Researcher: The target is N-formylglutamate deformylase, and the site is a mostly helical surface with adjoining loops and a bit of strand.

Its sequence is: MTLPWLTITRGEAPLLVSIPHTGTDLAGLEERLVSPWLGRKDADWWIEKLYDFAAGLGASVVRTAISRTIIDVNRDPSGASLYPGQATTGLCPIETFDGEPLYRDGEAPGADEIAERRAAYFEPYHAALAEELVRLRRAHAKVVLYDCHSIRSVIPRLFPGELPVFNLGTNSGASCDPHLQGLVMEIVAASGESHVVNGRFKGGWITRSLGRPEEGVHALQMELSCRGYMREPLGPVSGDDWPSAYDPEFAAPMRARLKTILRTALDWAREG

The starting 72-residue minibinder is: MTIDEVIELMREALPGSEELERVIAEAKTEEEKIEASRKFLEKEMKTPNGFQAWLVMKVLSVPARRYEEARR

Structure prediction before any mutation:
């Protein structure tokens, strides 16, 4: 099955990398949106560039080009909230992270359209992850699923204050072996950057649904604050200043840390 | 994926399953293979093989028809 918006890079190492939120393809819905920029604003900007070393480690990579605004493949497909009691975005969001309306009046999707988007984009993305997990688990006793994310550092509607640079999610320890979590956090701590484990971001649907350490699948979600790898305005963002361009020299320290993290996870998976 | 490719994935996920081989051998048409695969996986999802069966069910559940409709 070949889908132009779905990128699958197949590798032989026991590492599967998921890149679910870098997409800017609005699926032809531009005229229904208040603006195309709002439909793209909340992308995990440049994460596909930041992690582009992963295939060279022998990792498999699955990436969607579809904007999270059209459908978020990291949400519960039933529409249930992943973060009860907290402000959050849904499966097919109608507001930005900042609470800005995405759709022009009367243009938001109804239940039938949400089901069509789920079938068109959500299900094939998860099928791609599932196929790679079956293949890799046949060849390896342990496989790491690493889910790549980023978000702006300050979004008062979603969290108080400034988010840590590194936010590791392991579904409160349920998605992976605690030794693997510890190895990753040693590298994070050595960076000198602010960090938390299972804080505001404990892992979304990909981590929660596929992380089954008893089945040999160990899932981690890495949520980076954008300031850790790209230039981020101090205050609110606009179409004039966001996203800032990807600067390889600015990103290089973070890229080096992520290389060490993924190499360490890979070495852990190979031990046995 | 074609139904024959999904059947191969089922073999990878559930190696040595004699029930799988019997059920697939009895199916003659592509439609029969799809339905037999679905029924087999639904049963396996309720066993200790449930996670692997569930992964393969995700692949089986993506019809080519919906792919073409989404691309319009």
């Amino acid at each position: 099955m070949t889908l132009p918006w779905l990128t699958i890079t197949r590798g032989e190492a026991p590492l599967l990398v998921s890149i679910p939120h870098t997409g800017t393809d609005l699926a032809g819905l531009e005229e229904r949106l208040v603006s195309p920029w709002l439909g793209r604003k909340d992308a995990d900007w440049w994460i596909e560039k930041l992690y582009d070393f992963a295939a060279g480690l022998g990792a498999s990579v699955v990436r969607t080009a579809i904007s999270r605004t059209i459908i978020d493949v990291n949400r519960d497909p039933s529409g249930a909230s992943l973060y009860p009691g907290q402000a959050t975005t849904g499966l097919c969001p109608i507001e930005t992270f900042d609470g800005e309306p995405l759709y022009r009046d009367g243009e938001a999707p109804g239940a039938d359209e949400i089901a069509e988007r789920r079938a068109a984009y959500f299900e094939p993305y998860h099928a791609a992850l599932a196929e790679e997990l079956v293949r890799l688990r046949r060849a390896h006793a342990k496989v790491v699923l690493y889910d790549c994310h980023s978000i702006r550092s300050v979004i008062p509607r979603l969290f108080p204050g400034e988010l840590p640079v590194f936010n590791l999610g392991t579904n409160s320890g349920a998605s992976c072996d605690p030794h693997l979590q510890g190895l990753v956090m040693e590298i994070v701590a050595a960076s000198g950057e602010s960090h938390v484990v299972n804080g505001r971001f404990k892992g979304g649907w990909i981590t929660r649904s596929l992380g089954r350490p008893e089945e040999g699948v160990h899932a981690l979600q890495m949520e980076l604050s954008c300031r850790g790898y790209m230039r981020e305005p101090l205050g609110p963002v606009s179409g004039d200043d966001w996203p800032s361009a990807y600067d390889p020299e600015f990103a290089a320290p973070m890229r080096a840390r992520l290389k060490t993290i993924l190499r360490t996870a890979l070495d852990w998976a190979r031990e046995g | 994926m074609t139904i024959d490719e999904v059947i191969e994935l089922m073999r990878e996920a559930l190696p040595g399953s004699e029930e799988l081989e019997r059920v697939i051998a009895e199916a003659k048409t592509e439609e029969e293979k799809i339905e037999a695969s679905r029924k087999f996986l639904e049963k396996e999802m309720k066993t200790p093989n449930g996670f692997q069966a569930w992964l393969v069910m995700k692949v089986l559940s993506v019809p080519a028809r919906r792919y073409e409709e989404a691309r319009r």

Modeller: Every structure and outcome here is computed; nothing is measured.

Researcher: Each trial alters the current lead, initially that minibinder. Could L9A/V59L cost it some grip on the target?

Modeller: Yes, the predicted grip loosens sharply. In the binder's first helix, L9 rests against target E131 and V134, whereas alanine only grazes V134. Binder A13 loses V134 too. In the fourth helix, L59 keeps target A127 and E131 and adds A130. Lost nonpolar cover over V134 is a plausible cause, though neither swap is isolated.

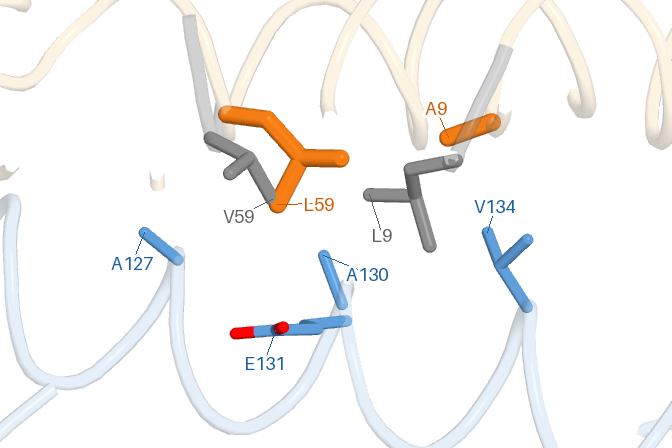
L9A/V59L beside target A127, A130, E131 and V134, with old side chains gray, new ones orange and target residues blue. These views use one predicted model apiece and draw its polar contacts as dashes; the description keeps to bonds found in a majority of the models.

Researcher: What does P15E/A70L do to affinity?

Modeller: It greatly lowers predicted affinity. The binder's loop residue P15 lies against target R138, while its A70 has no lasting contact. Glutamate might seem suited to arginine, but the variant cannot be placed reliably. Proline's rigidity may support the loop.

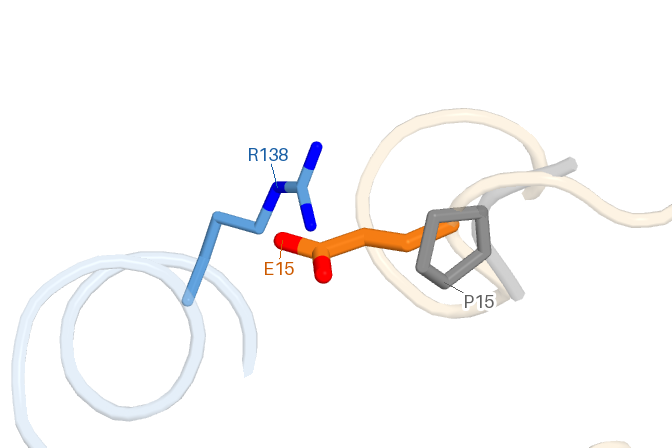
P15E overlaid on the lead's pose, near target R138.

Researcher: Is binding impaired by F51Y/R66Q?

Modeller: No, modelled binding is enhanced, and this becomes the current lead. In the fourth helix, Y51 keeps phenylalanine's contacts with target R212, E215 and V217, and adds packing and a backbone hydrogen bond at L210. Q66 gives up a faint touch on target A119, while binder R65 gains A119 and a salt bridge to E123. Tyrosine's hydroxyl probably helps anchor the ring, but the swaps share the credit.

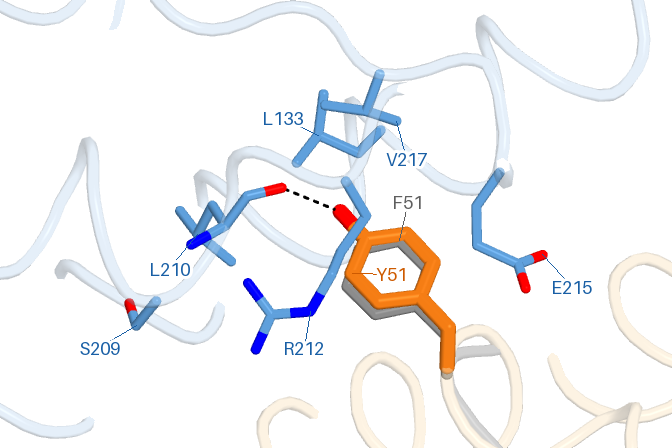
F51Y among target L210, R212, E215 and V217.

Researcher: Should E12S/V56L be considered a downgrade?

Modeller: No, a predicted upgrade, and both swaps carry forward. Binder V56 only brushes target V134; the longer leucine settles against it. In the first helix, E12 has packing and a backbone hydrogen bond with target R138, which serine scarcely reaches here. Better hydrophobic contact may outweigh that loss and the loss of binder R65's salt bridge.

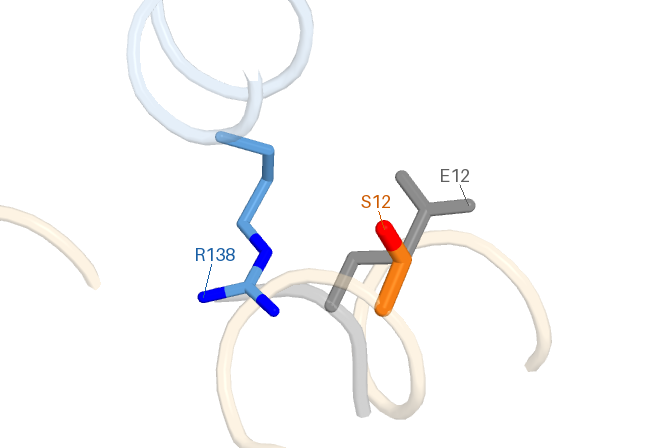
E12S beside target R138.

Researcher: Does P15E/Y51Q give the target a stronger partner?

Modeller: No, a much weaker one is expected. Binder P15 has no stable contact in this lead, but Y51 holds target L210, R212, E215 and V217. No dependable pose emerges, perhaps because glutamine cannot replace the ring's broad surface, although P15E also featured in an earlier setback.

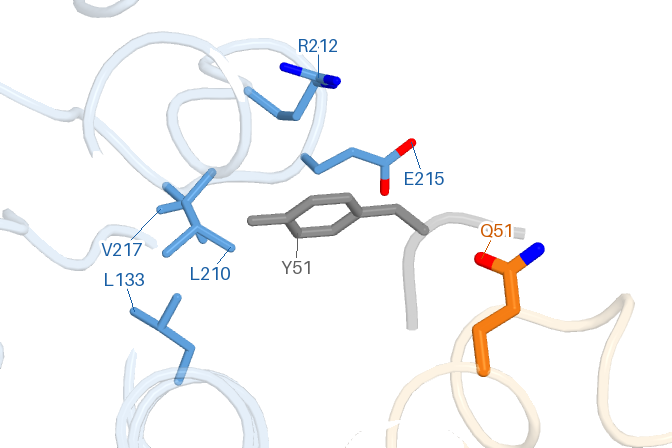
Y51Q overlaid on the lead's pose, near target L210, R212, E215 and V217.

Researcher: Could P63A/R72Q loosen the binder's grip?

Modeller: No, the computed grip tightens, making this the current lead. Neither position holds the target before or after, so their contacts offer no explanation. Nearby binder V62 gains target E123 and A127. Removing a proline may make the fourth helix more regular and seat it better.

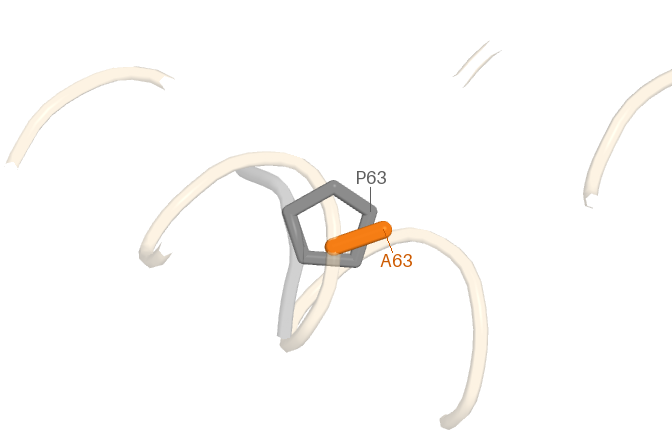
P63A, with no target residue close enough to draw.

Researcher: How does Y51D/V59R affect affinity?

Modeller: Predicted affinity falls steeply, with no trustworthy pose. Aspartate removes the binder's ring and would bring negative charge near target E215. Arginine replaces a compact valine lying against target A130 and E131, and may be too bulky despite its complementary charge.

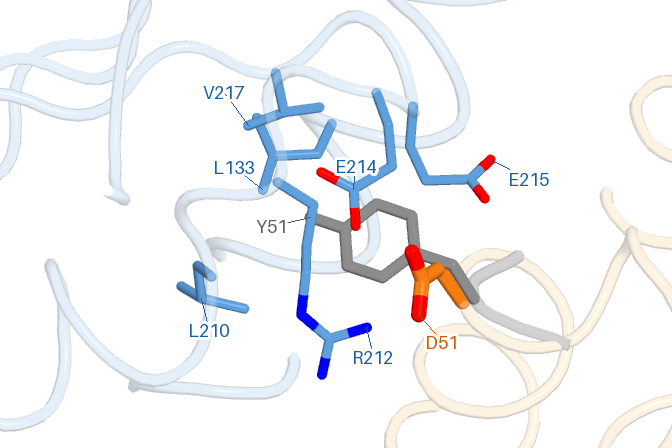
Y51D overlaid on the lead's pose, near target L210, R212 and E215.

Researcher: Does Q52F/K58P impair binding?

Modeller: Yes, modelled binding is impaired. Binder Q52 skims target V134 and R137, while phenylalanine leans on R137. Binder position 58 trades target A130 for A127. Proline lacks the backbone hydrogen a helix needs, so distortion could outweigh the added packing.

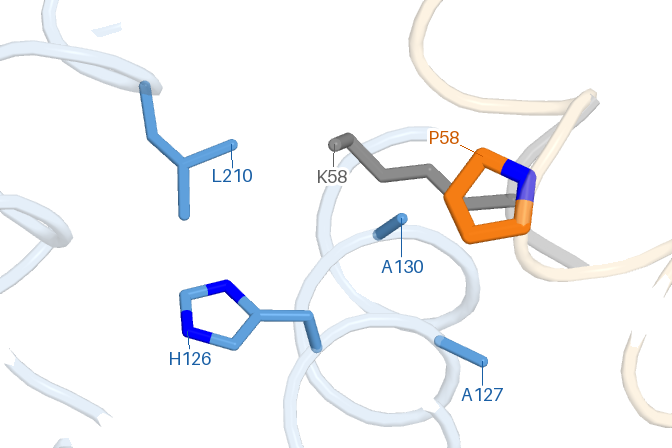
K58P near target H126, A127 and A130.

Researcher: Is L55R/V62L a step down from the current lead?

Modeller: Yes, a large predicted downgrade. R55 retains leucine's contacts with target A130 and V134, adding L133 and a salt bridge to E215. However, binder Y51 loses target V217 and its L210 hydrogen bond, bonding to E214 instead, and binder L62 loses target E123. The salt bridge may not repay putting charge in a nonpolar patch and disturbing the tyrosine.

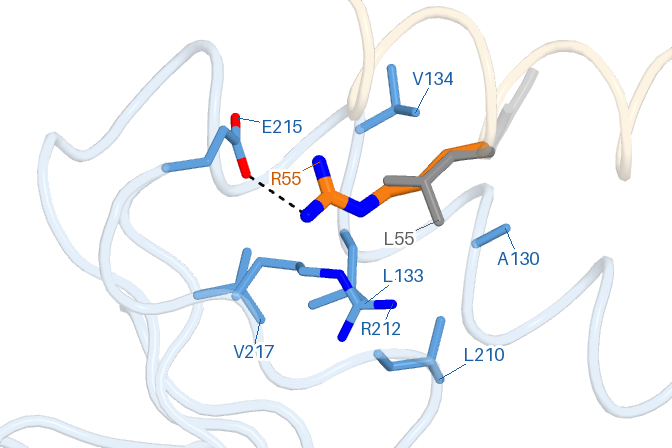
L55R among target A130, L133, V134 and E215.

Researcher: Would Q52I/V62N make a stronger partner?

Modeller: No, an equivalent one is predicted, so the lead stays. Binder I52 only grazes target V134. N62 keeps target P124 and A127 but loses E123, while binder R65 gains a salt bridge there and a hydrogen bond to target A119's backbone. These changes may offset each other.

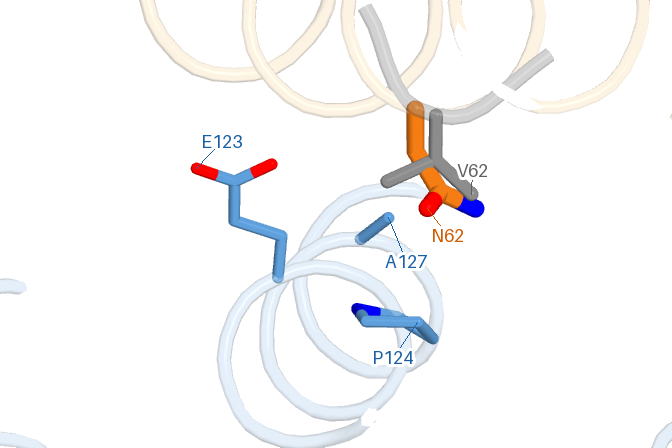
V62N beside target E123, P124 and A127.

Researcher: Could L55F/V62Y cost some grip?

Modeller: Yes, the expected grip is far looser. In the lead, L55 meets target A130 and V134, and V62 meets target E123, P124 and A127. Two large rings may crowd this helical face, but the variant's placement is too uncertain to tell.

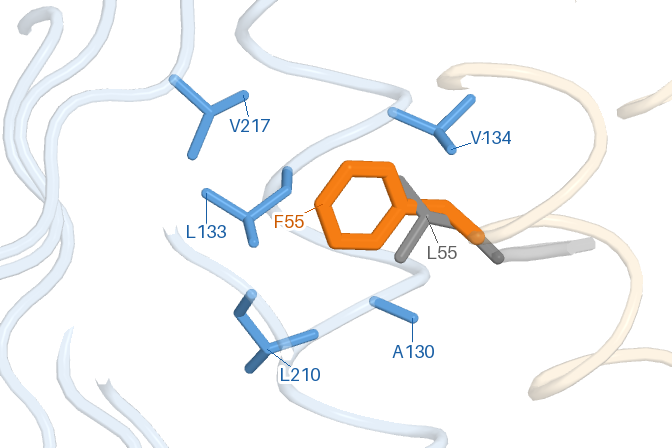
L55F near target A130, L133 and V134.

Researcher: What happens to affinity with L9P/Q66E?

Modeller: Computed affinity drops greatly. P9 loses leucine's packing against target E131 and V134 and just brushes R138; it may also kink the first helix. E66 retains little of glutamine's contact with target M1. A hydrogen bond gained between binder S12 and target R138 apparently cannot compensate.

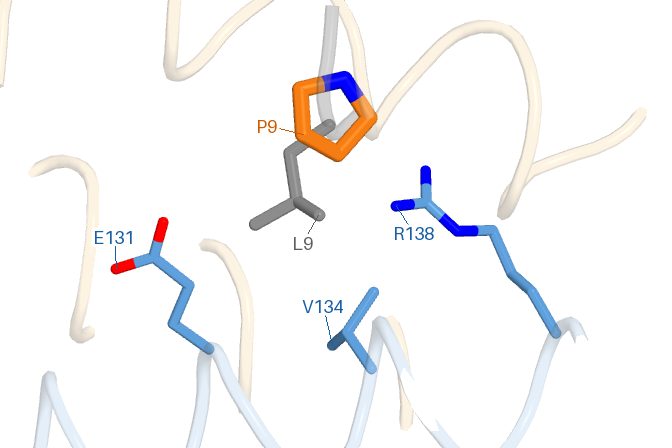
L9P near target E131, V134 and R138.

Researcher: Is binding impaired by Y51R/L55F?

Modeller: Yes, severely, in the prediction. With no reliable pose, new contacts are unknown. The binder gives up both the tyrosine that bonds to target L210 and the leucine against A130 and V134. Flexible, charged arginine and bulky phenylalanine may fit those places poorly.

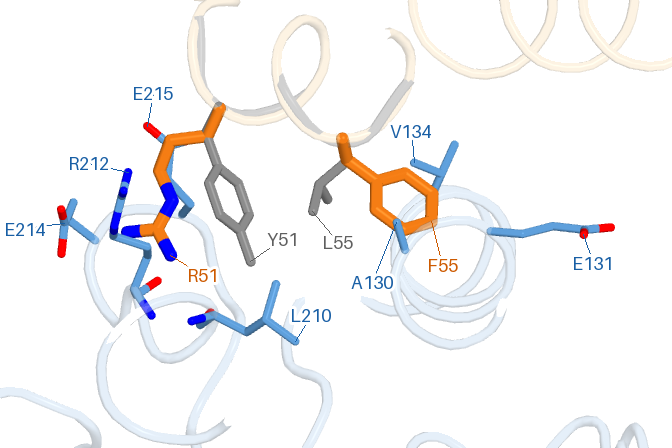
Y51R/L55F overlaid on the lead's pose, near target A130, V134, L210 and R212.

Researcher: Does A13V/L56F count as a downgrade?

Modeller: Yes, a modelled downgrade. V13 turns alanine's light touch on target V134 and R138 into packing, and F56 meets V134 as leucine does. But binder L9 loses target E131, suggesting that extra bulk displaces a neighbour.

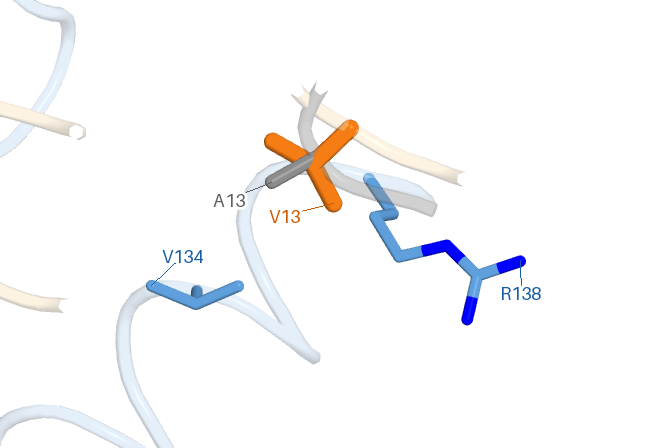
A13V beside target V134 and R138.

Researcher: Does the target get a stronger partner from E21D/E69A?

Modeller: No, a comparable one is expected, and the lead is unchanged. These positions, in the binder's second and fourth helices, have no persistent target contact in either form. Binder R65 gains its salt bridge to target E123 without evident benefit.

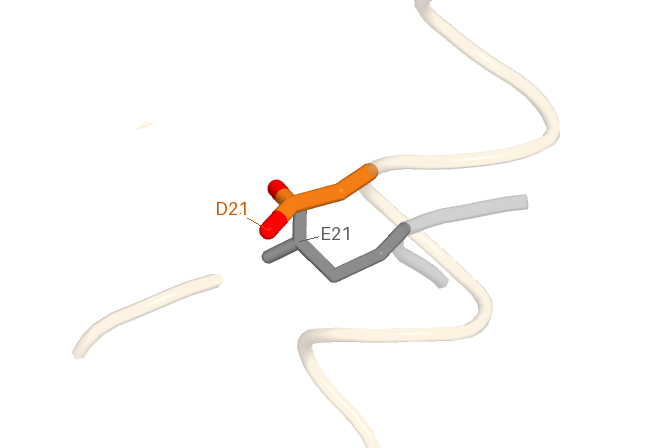
E21D, with no target residue close enough to draw.

Researcher: Might Y51V/K58V weaken the grip?

Modeller: Yes, the predicted grip weakens drastically, and no convincing pose emerges. Valine has neither the hydroxyl nor the reach that binder Y51 uses around target L210. The other valine replaces the lysine against target A130, and both branch near the backbone, which helices tend to disfavor.

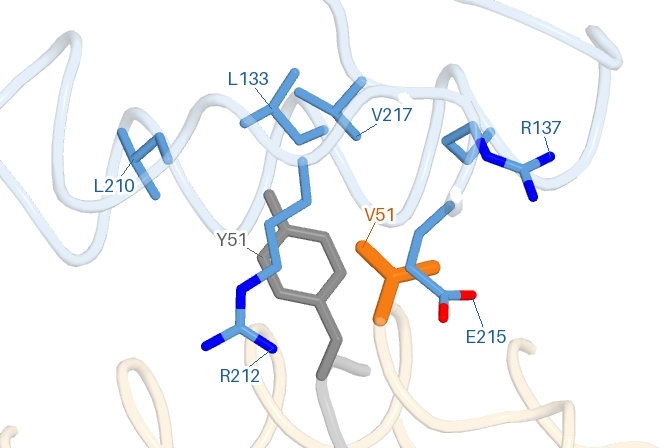
Y51V near target L210, R212, E215 and V217.

Researcher: What does L55M/K58Y do to affinity?

Modeller: It lowers modelled affinity by a wide margin. Binder M55 keeps target A130 and V134 and adds L133, while Y58 leaves A130 for target E123, H126 and A127. These contacts do not explain the decline.

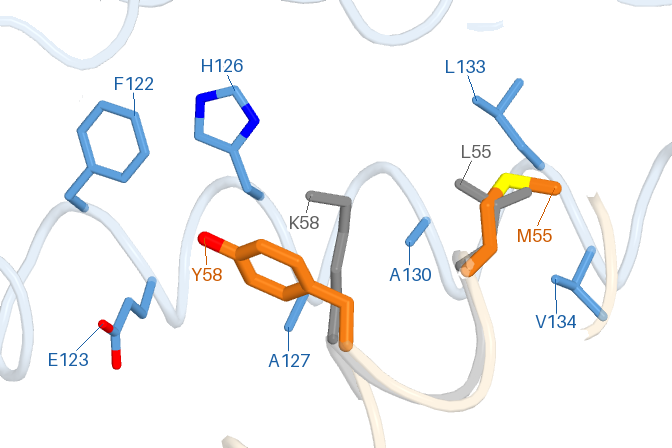
L55M/K58Y among target E123, H126, A127, A130, L133 and V134.

Researcher: Which design comes out best overall?

Modeller: The one carrying E12S/F51Y/V56L/P63A/R66Q/R72Q. It is predicted to bind far better than the start, with a confidently modelled interface.

Its sequence is: MTIDEVIELMRSALPGSEELERVIAEAKTEEEKIEASRKFLEKEMKTPNGYQAWLLMKVLSVAARQYEEARQ

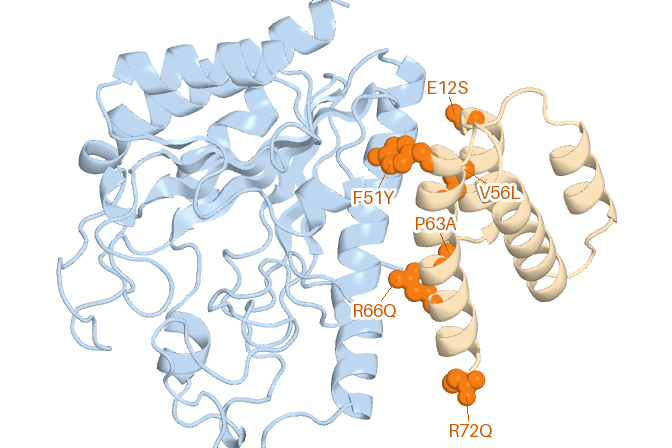
The final complex, with the target pale blue, the binder pale orange and side chains differing from the start as orange spheres.

Researcher: What does this target want from a binder?

Modeller: The predictions favor an interface carried by the binder's fourth helix. They favor Y51, whose ring meets target R212, E215 and V217 while it hydrogen-bonds to L210's backbone, with the unvaried W54 against target S209 and L210. Moderately sized nonpolar side chains, binder L55, L56 and V59, cover target A130, E131 and V134, assisted by binder K58 and L9. Binder position 62 suits a compact side chain, and 63 a helix-friendly alanine. In the final model, binder S12 and P15 meet target R138.

They disfavor losing the ring at binder position 51, adding helical prolines, shrinking L9, or putting charge or extra bulk at 55 and 59. Added contacts alone do not ensure improvement. Since all swaps come in pairs, these preferences for individual positions remain inferences.